A valine sits midway along an exposed strand of the target, an HTH asnC-type domain-containing protein from Actinomycetota. The starting design, a 77-residue minibinder, pairs its first strand with this one and lays side chains over the valine. All structures and changes in binding described here are computed, and none is measured.

Target sequence: MAASGKRPARRRTSPLDPAVADTDEVSVSTVDETDREIIRLLCANGRASNVDIAKTIGVTETTVRKRIARLLSTGAIEVVAIPSPSLAGLNLSAIIGISTELHSLRTVCRNLAALPEVRYCGYSTGRFDLIIEAFFADQAHVLSFTTDVLGAMEGITAVETSLILKIEKFSFEW

Starting binder sequence: GYRYIILFIQPENDPDGPPKTYSGRYRPVPNPDDPDGEDDYEIEVFDEDGNLVREETLFDEAAARYAIIYWATRYAQ

Predicted starting complex, target first:
């Protein structure tokens, strides 16, 4: 079963605001051209100020601020900060190749992707049907995951775990 | 349409420098194995220069969001 339900809590207006019950008119499934330009500029430079965005696209700062607030509240955009990716307390990583029965492939992938240890799950060609990258607290965790979690998962026919002993480079070049 | 994630990531190799901006987006697409069921999600991940660096399909929105964060974070290293 895939894990779900991590919806962020919406901010509420004042308890005395009579308009709380009639907020469906703010359904903003339509993203207009101004919104698209704001998104493009934020994706290119997330530190762009409302003033700079407004100047670039030829609207008021107030318009930009209101549009960004609406885009955030509707979930059209989300902002995430990653201050220290390596400090998660996850000391070991492994690349795990997985073979499945053909008819089980998508179900196994879905089940693997829901596991908290699994950081990446992808369909692959070649020797394995799925490749996952998973992070572990220690070698005992790797063993119990492989034998107990993967070993109990219906549809898996083979598992090859490659423990990463040392990460020499953890960045991409373009 | 698409939903966007804008990420501010502090590079491990430059912890005192400014954080870098990465982005990703995702949208629902039909599940080819169960078209009447829940949608899958297509994602695209972009590097700090706006180049597409990852494209894949995940089975739900949570997985799609996680994959974008994962790949962008890995690319920032």
């Amino acid at each position: 079963m895939a894990a779900s339900g991590k919806r962020p809590a919406r901010r509420r207006t004042s308890p005395l605001d009579p308009a709380v019950a009639d907020t469906d008119e703010v359904s903003v499934s339509t993203v207009d051209e101004t919104d698209r330009e704001i998104i493009r500029l934020l994706c290119a430079n997330g530190r762009a100020s409302n003033v700079d965005i407004a100047k670039t696209i030829g609207v008021t700062e107030t318009t930009v601020r209101k549009r960004i607030a609406r885009l955030l509240s509707t979930g059209a955009i989300e902002v995430v900060a990653i201050p220290s990716p390596s400090l998660a307390g996850l000391n070991l990583s492994a690349i795990i190749g997985i073979s499945t029965e053909l008819h089980s492939l998508r179900t196994v992938c879905r089940n693997l992707a829901a596991l908290p240890e699994v950081r990446y799950c992808g369909y692959s060609t070649g020797r394995f049907d799925l490749i996952i990258e998973a992070f572990f607290a220690d070698q005992a965790h790797v063993l119990s995951f492989t034998t107990d979690v993967l070993g109990a998962m219906e549809g898996i026919t083979a598992v090859e775990t490659s423990l990463i002993l040392k990460i020499e480079k953890f960045s991409f070049e373009w | 349409g698409y939903r966007y994630i804008i990420l501010f990531i502090q590079p491990e190799n430059d912890p005192d420098g400014p954080p870098k901006t990465y982005s990703g987006r995702y949208r629902p697409v039909p599940n080819p194995d169960d078209p009447d069921g829940e949608d899958d999600y297509e994602i695209e991940v972009f590097d700090e220069d706006g180049n597409l660096v990852r494209e894949e399909t995940l089975f739900d929105e949570a997985a799609a969001r996680y994959a974008i964060i994962y790949w962008a974070t890995r690319y920032a290293q």

## Variant 1: D60E and Y66L

With D60E and Y66L, the binder ranks higher than the starting design. Neither original residue has a steady contact with the target. In a binder loop, E60 now forms salt bridges with target R106 and R110, while L66, on the binder's helix, settles against target A113, V118, R119 and Y120. Leucine may fit this patch better than a bulky tyrosine, but the pose also shifts, and the effects cannot be separated. This variant becomes the parent sequence, on which further replacements are made.

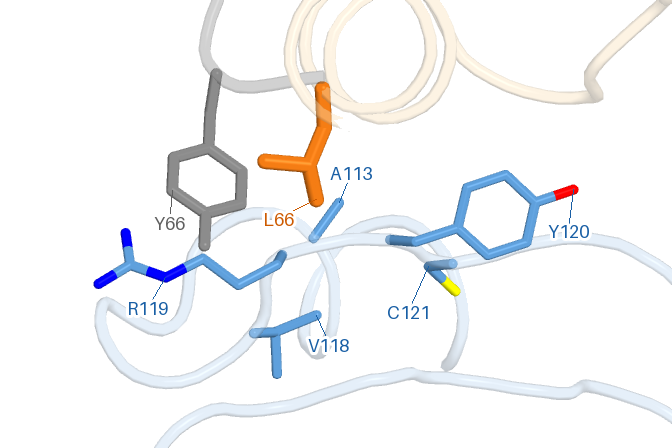
Y66L, with the old side chain in gray, the new one in orange, and target A113, V118, R119, Y120 and C121 in blue. Throughout, dashed lines are the polar contacts of just the one model drawn; the text follows the consensus of the predictions, so the two can differ.

## Variant 2: A63I and L66G

Together, A63I and L66G are predicted to destabilize the complex. On the binder's helix, I63 rests against target C109, A113 and C121, which alanine only grazes, but G66 gives up nearly all of leucine's contacts. Glycine also tends to weaken helices, so its cost plausibly outweighs any gain from isoleucine. Neither is kept.

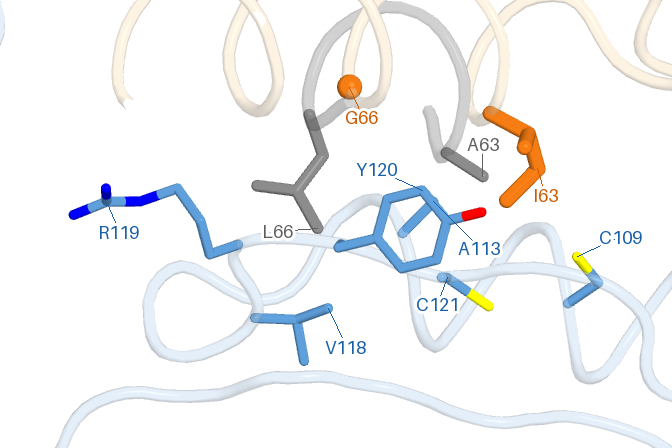
L66G and A63I beside target C109, A113, V118, R119, Y120 and C121.

## Variant 3: F59L

F59L comes out ahead in the prediction. This binder loop residue still lies against target L105, C109 and Y123 and retains its backbone hydrogen bond to R106, though it stops packing against that arginine. A smaller aliphatic side chain may fit here more easily than a ring, although the contacts offer no clear explanation. L59 joins the parent sequence.

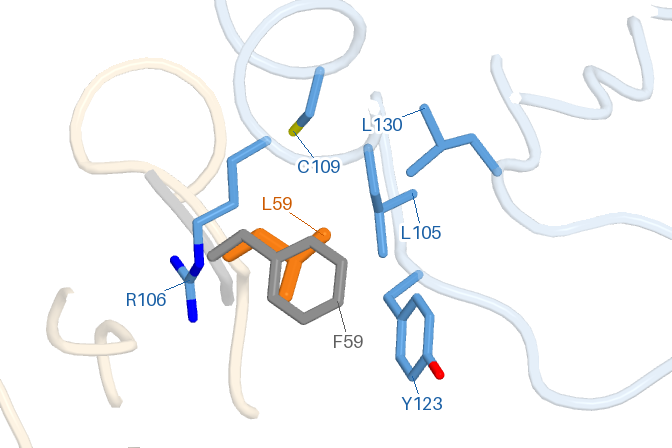
F59L among target L105, R106, C109, Y123 and L130.

## Variant 4: F8E, T21Q, Y26R and E60D

The combination of F8E, T21Q, Y26R and E60D is predicted to stabilize the complex. On the binder's first strand, E8 trades phenylalanine's packing against target G46, R47 and V79 for a salt bridge with R47. On the second strand, Q21 hydrogen-bonds to the backbone of target L42, C43 and G46, which threonine hardly reaches. Binder R26 only brushes target E78, and D60 keeps the salt bridge to R110 but loses the one to R106.

The new polar contacts at positions 8 and 21 are a plausible source of the gain, though neither is tested alone. All four replacements are carried forward.

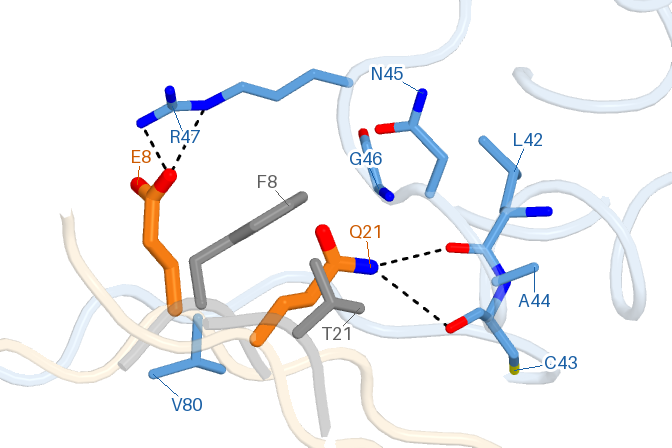
F8E and T21Q with target L42, C43, N45, G46 and R47.

## Variant 5: R26I and L66A

Pairing R26I with L66A gives a variant that ranks far lower. Binder I26 loses a faint contact with target E78, while A66 no longer reaches V118 and only skims A113 and R119. The pose shifts too. Lost packing at position 66 seems the likelier cause, but this pair cannot establish that. The parent sequence stands.

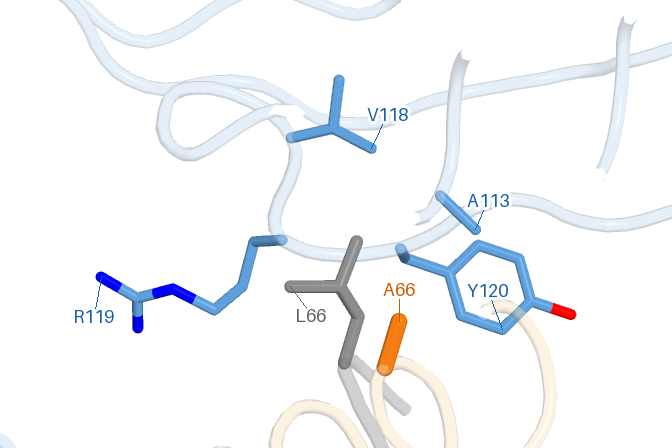
L66A facing target A113, V118, R119 and Y120.

## Variant 6: L66A

On its own, L66A falls far behind in the prediction. Packing against target A113, V118 and R119 again largely disappears, as does the hydrogen bond from binder E56 to target Y120. Shortening this leucine is therefore enough for a large predicted loss, probably because alanine leaves the patch unfilled. L66 stays.

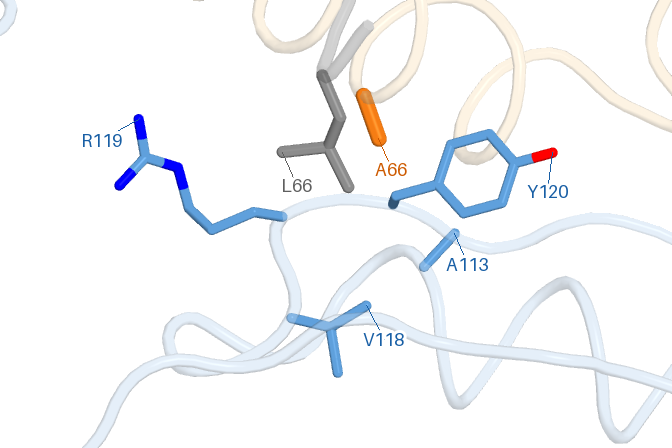
L66A as a single replacement, with target A113, V118, R119 and Y120.

## Variant 7: R65M

R65M ranks lower than the parent sequence. Arginine on the binder's helix forms a salt bridge with target E78, whereas methionine makes only a glancing contact. Methionine is also long but carries no charge, which suggests that the charge is what matters. R65 is retained.

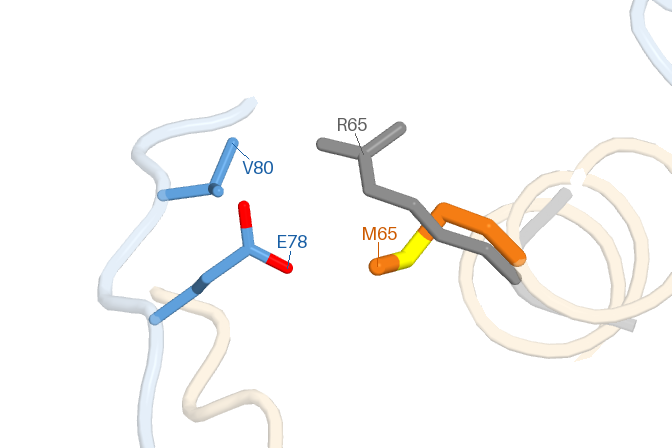
R65M near target E78 and V80.

## Variant 8: D60T

D60T leaves the ranking about level. The binder loop loses this position's salt bridge to target R110, but threonine lies against both R110 and C109. The added packing may offset the lost charge pair. The parent sequence keeps D60.

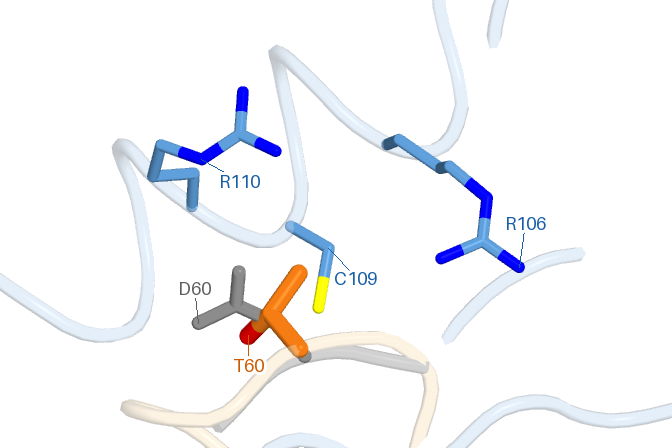
D60T alongside target R106, C109 and R110.

## Variant 9: R65A

The replacement R65A is predicted to destabilize the complex. Alanine makes no steady contact with the target, and the salt bridge to E78 is gone. Both a long and a short neutral side chain now trail arginine, which supports a role for the charge pair. The replacement is dropped.

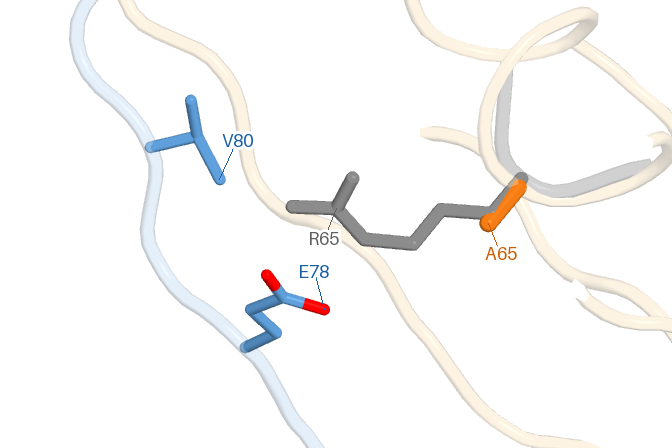
R65A opposite target E78 and V80.

## Variant 10: Y2V, R26N, A67K and Y75V

A variant carrying Y2V, R26N, A67K and Y75V comes out far behind in the prediction. Local contacts change little: binder V2 still grazes target A76, K67 meets Y120, V75 meets F172, and N26 loses only a light touch on E78. Elsewhere, binder D39 and D40 lose their polar contacts with target R106. Crowding by lysine or poorer coverage of F172 could contribute, but no single replacement can be blamed. None is kept.

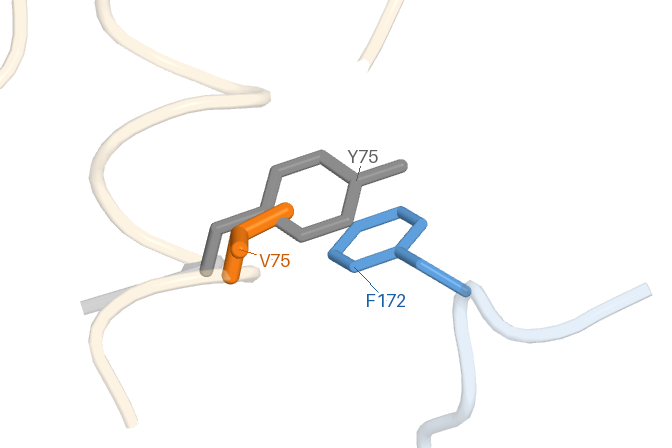
Y75V next to target F172.

## Variant 11: Y4F, L7G, L58F and Y75I

With Y4F, L7G, L58F and Y75I, the design ranks far lower. The prediction cannot place this binder reliably, so its new contacts are unknown. In the parent sequence, Y4 rests on target I39 and I77, L7 on V80 and Y75 on F172, while L58 skims Y120, C121 and G122. Glycine may loosen the binder's pairing strand, though that is conjecture. The parent sequence is unchanged.

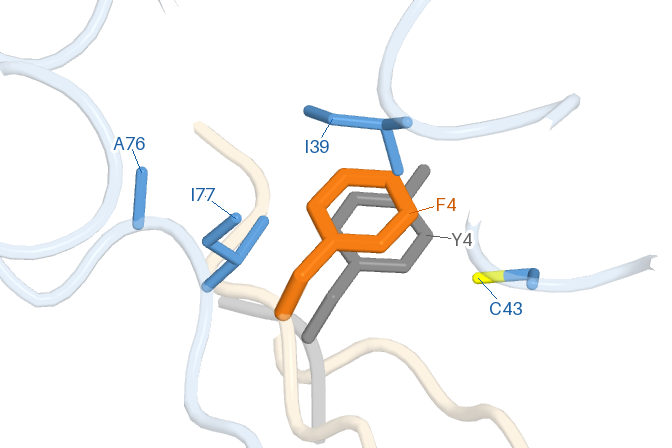
Y4F, laid onto the earlier design's pose, with target I39, C43, A76 and I77.

## Variant 12: E12K

The prediction is essentially unmoved by E12K. Glutamate in this binder loop lies against target P85 and hydrogen-bonds to S86, while lysine merely brushes S84. Those glutamate contacts apparently add little to predicted binding. E12 remains in place.

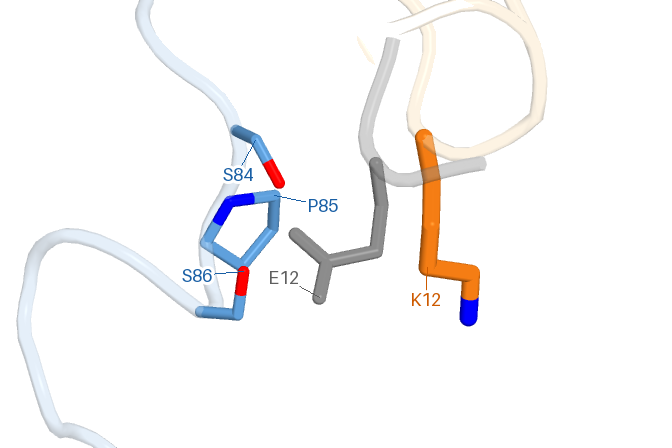
E12K by target S84, P85 and S86.

## Variant 13: L58E

L58E comes out behind in the prediction. On the binder's fourth strand, either side chain only grazes target Y120, C121 and G122, and glutamate also brushes Y123. These contacts do not explain the loss. A charge may be costly beside this uncharged stretch, or leucine may support the binder's own fold. L58 is retained.

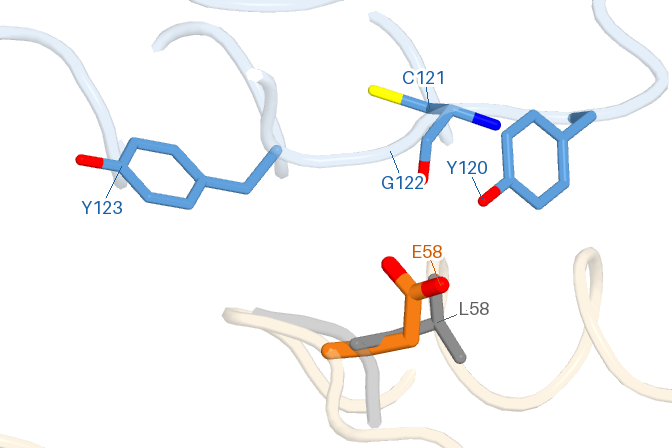
L58E along target Y120, C121, G122 and Y123.

## Variant 14: I6L and D60W

I6L plus D60W is predicted to destabilize the complex greatly. Binder L6 preserves the strand pairing and the contacts with target L42, C43 and V79. W60 spreads over target R106, C109 and R110 with no salt bridge, and binder E38, D39 and D40 lose contacts with R106. Since threonine is tolerated at position 60, bulk is a likelier problem than lost charge, though I6L may contribute too. Both are discarded.

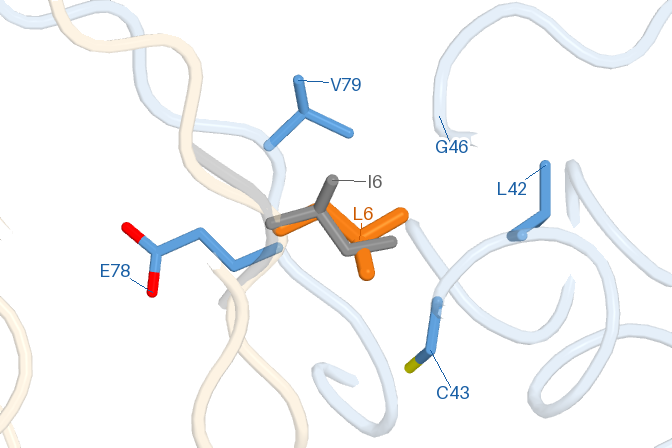
I6L amid target L42, C43, G46, E78 and V79.

## Variant 15: E12D

E12D ranks about even with the parent sequence. The shorter acid still touches target P85 and hydrogen-bonds to S86, and it bonds to S84 in place of the S86 backbone. Together with E12K, this points to a tolerant position. The replacement is not carried forward.

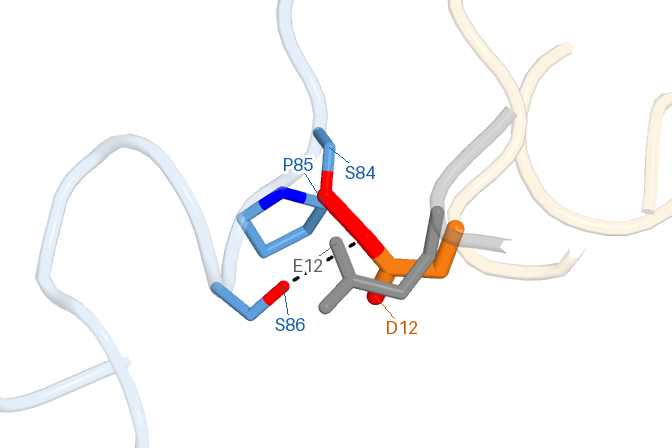
E12D beside target S84, P85 and S86.

## Variant 16: E8R and E56Y

Combining E8R and E56Y puts the design far behind in the prediction. Binder R8 maintains the backbone pairing but sets a positive charge next to target R47, where glutamate forms a salt bridge. On the fourth strand, Y56 loses the hydrogen bond to target Y120 and scarcely touches it. Repulsion and the lost bond could both matter, and neither replacement is kept.

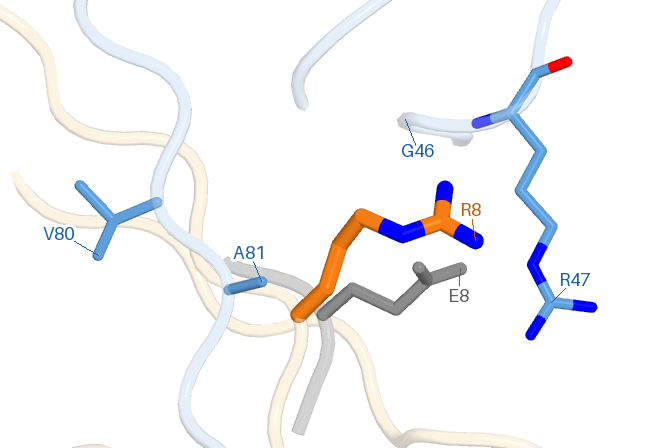
E8R with target G46, R47, V80 and A81.

## The resulting design

Variant 4 is the best overall and ranks far higher than the start, with a confidently predicted interface. It carries F8E, T21Q, Y26R, F59L and Y66L, with position 60 back at its original aspartate.

Final binder sequence: GYRYIILEIQPENDPDGPPKQYSGRRRPVPNPDDPDGEDDYEIEVFDEDGNLVREETLLDEAAARLAIIYWATRYAQ

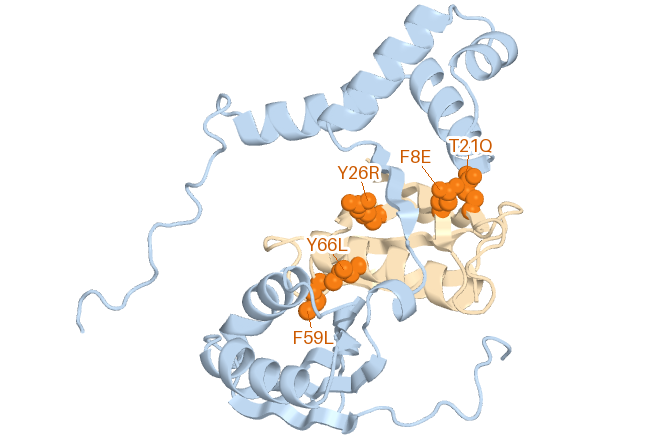
The whole final complex, with the target in pale blue, the binder in pale orange and side chains that differ from the start as orange spheres.

## What this target wants from a binder

The predictions favor a binder strand, here residues 4 to 10, that pairs with the target backbone from A76 to I82 and covers the nearby nonpolar surface. The clearest side-chain preferences are leucine at binder position 66 against target A113, V118 and R119, a positive charge at 65 facing E78, and leucine over phenylalanine at 59 beside L105 and Y123.

With less certainty, because they are tested only in combinations, the predictions also favor an acid at binder position 8 facing target R47, a hydrogen-bonding side chain at 21 long enough to reach the backbone near C43, glutamate at 56 for Y120, and an aromatic ring at 75 against F172. Binder position 12 accepts either charge, and 60 accepts aspartate or threonine.

The predictions disfavor shrinking binder residue 66, neutralizing 65 or placing an acid at 58. More tentatively, they argue against a positive charge beside target R47, a bulky ring at binder position 60, and glycine in the pairing strand.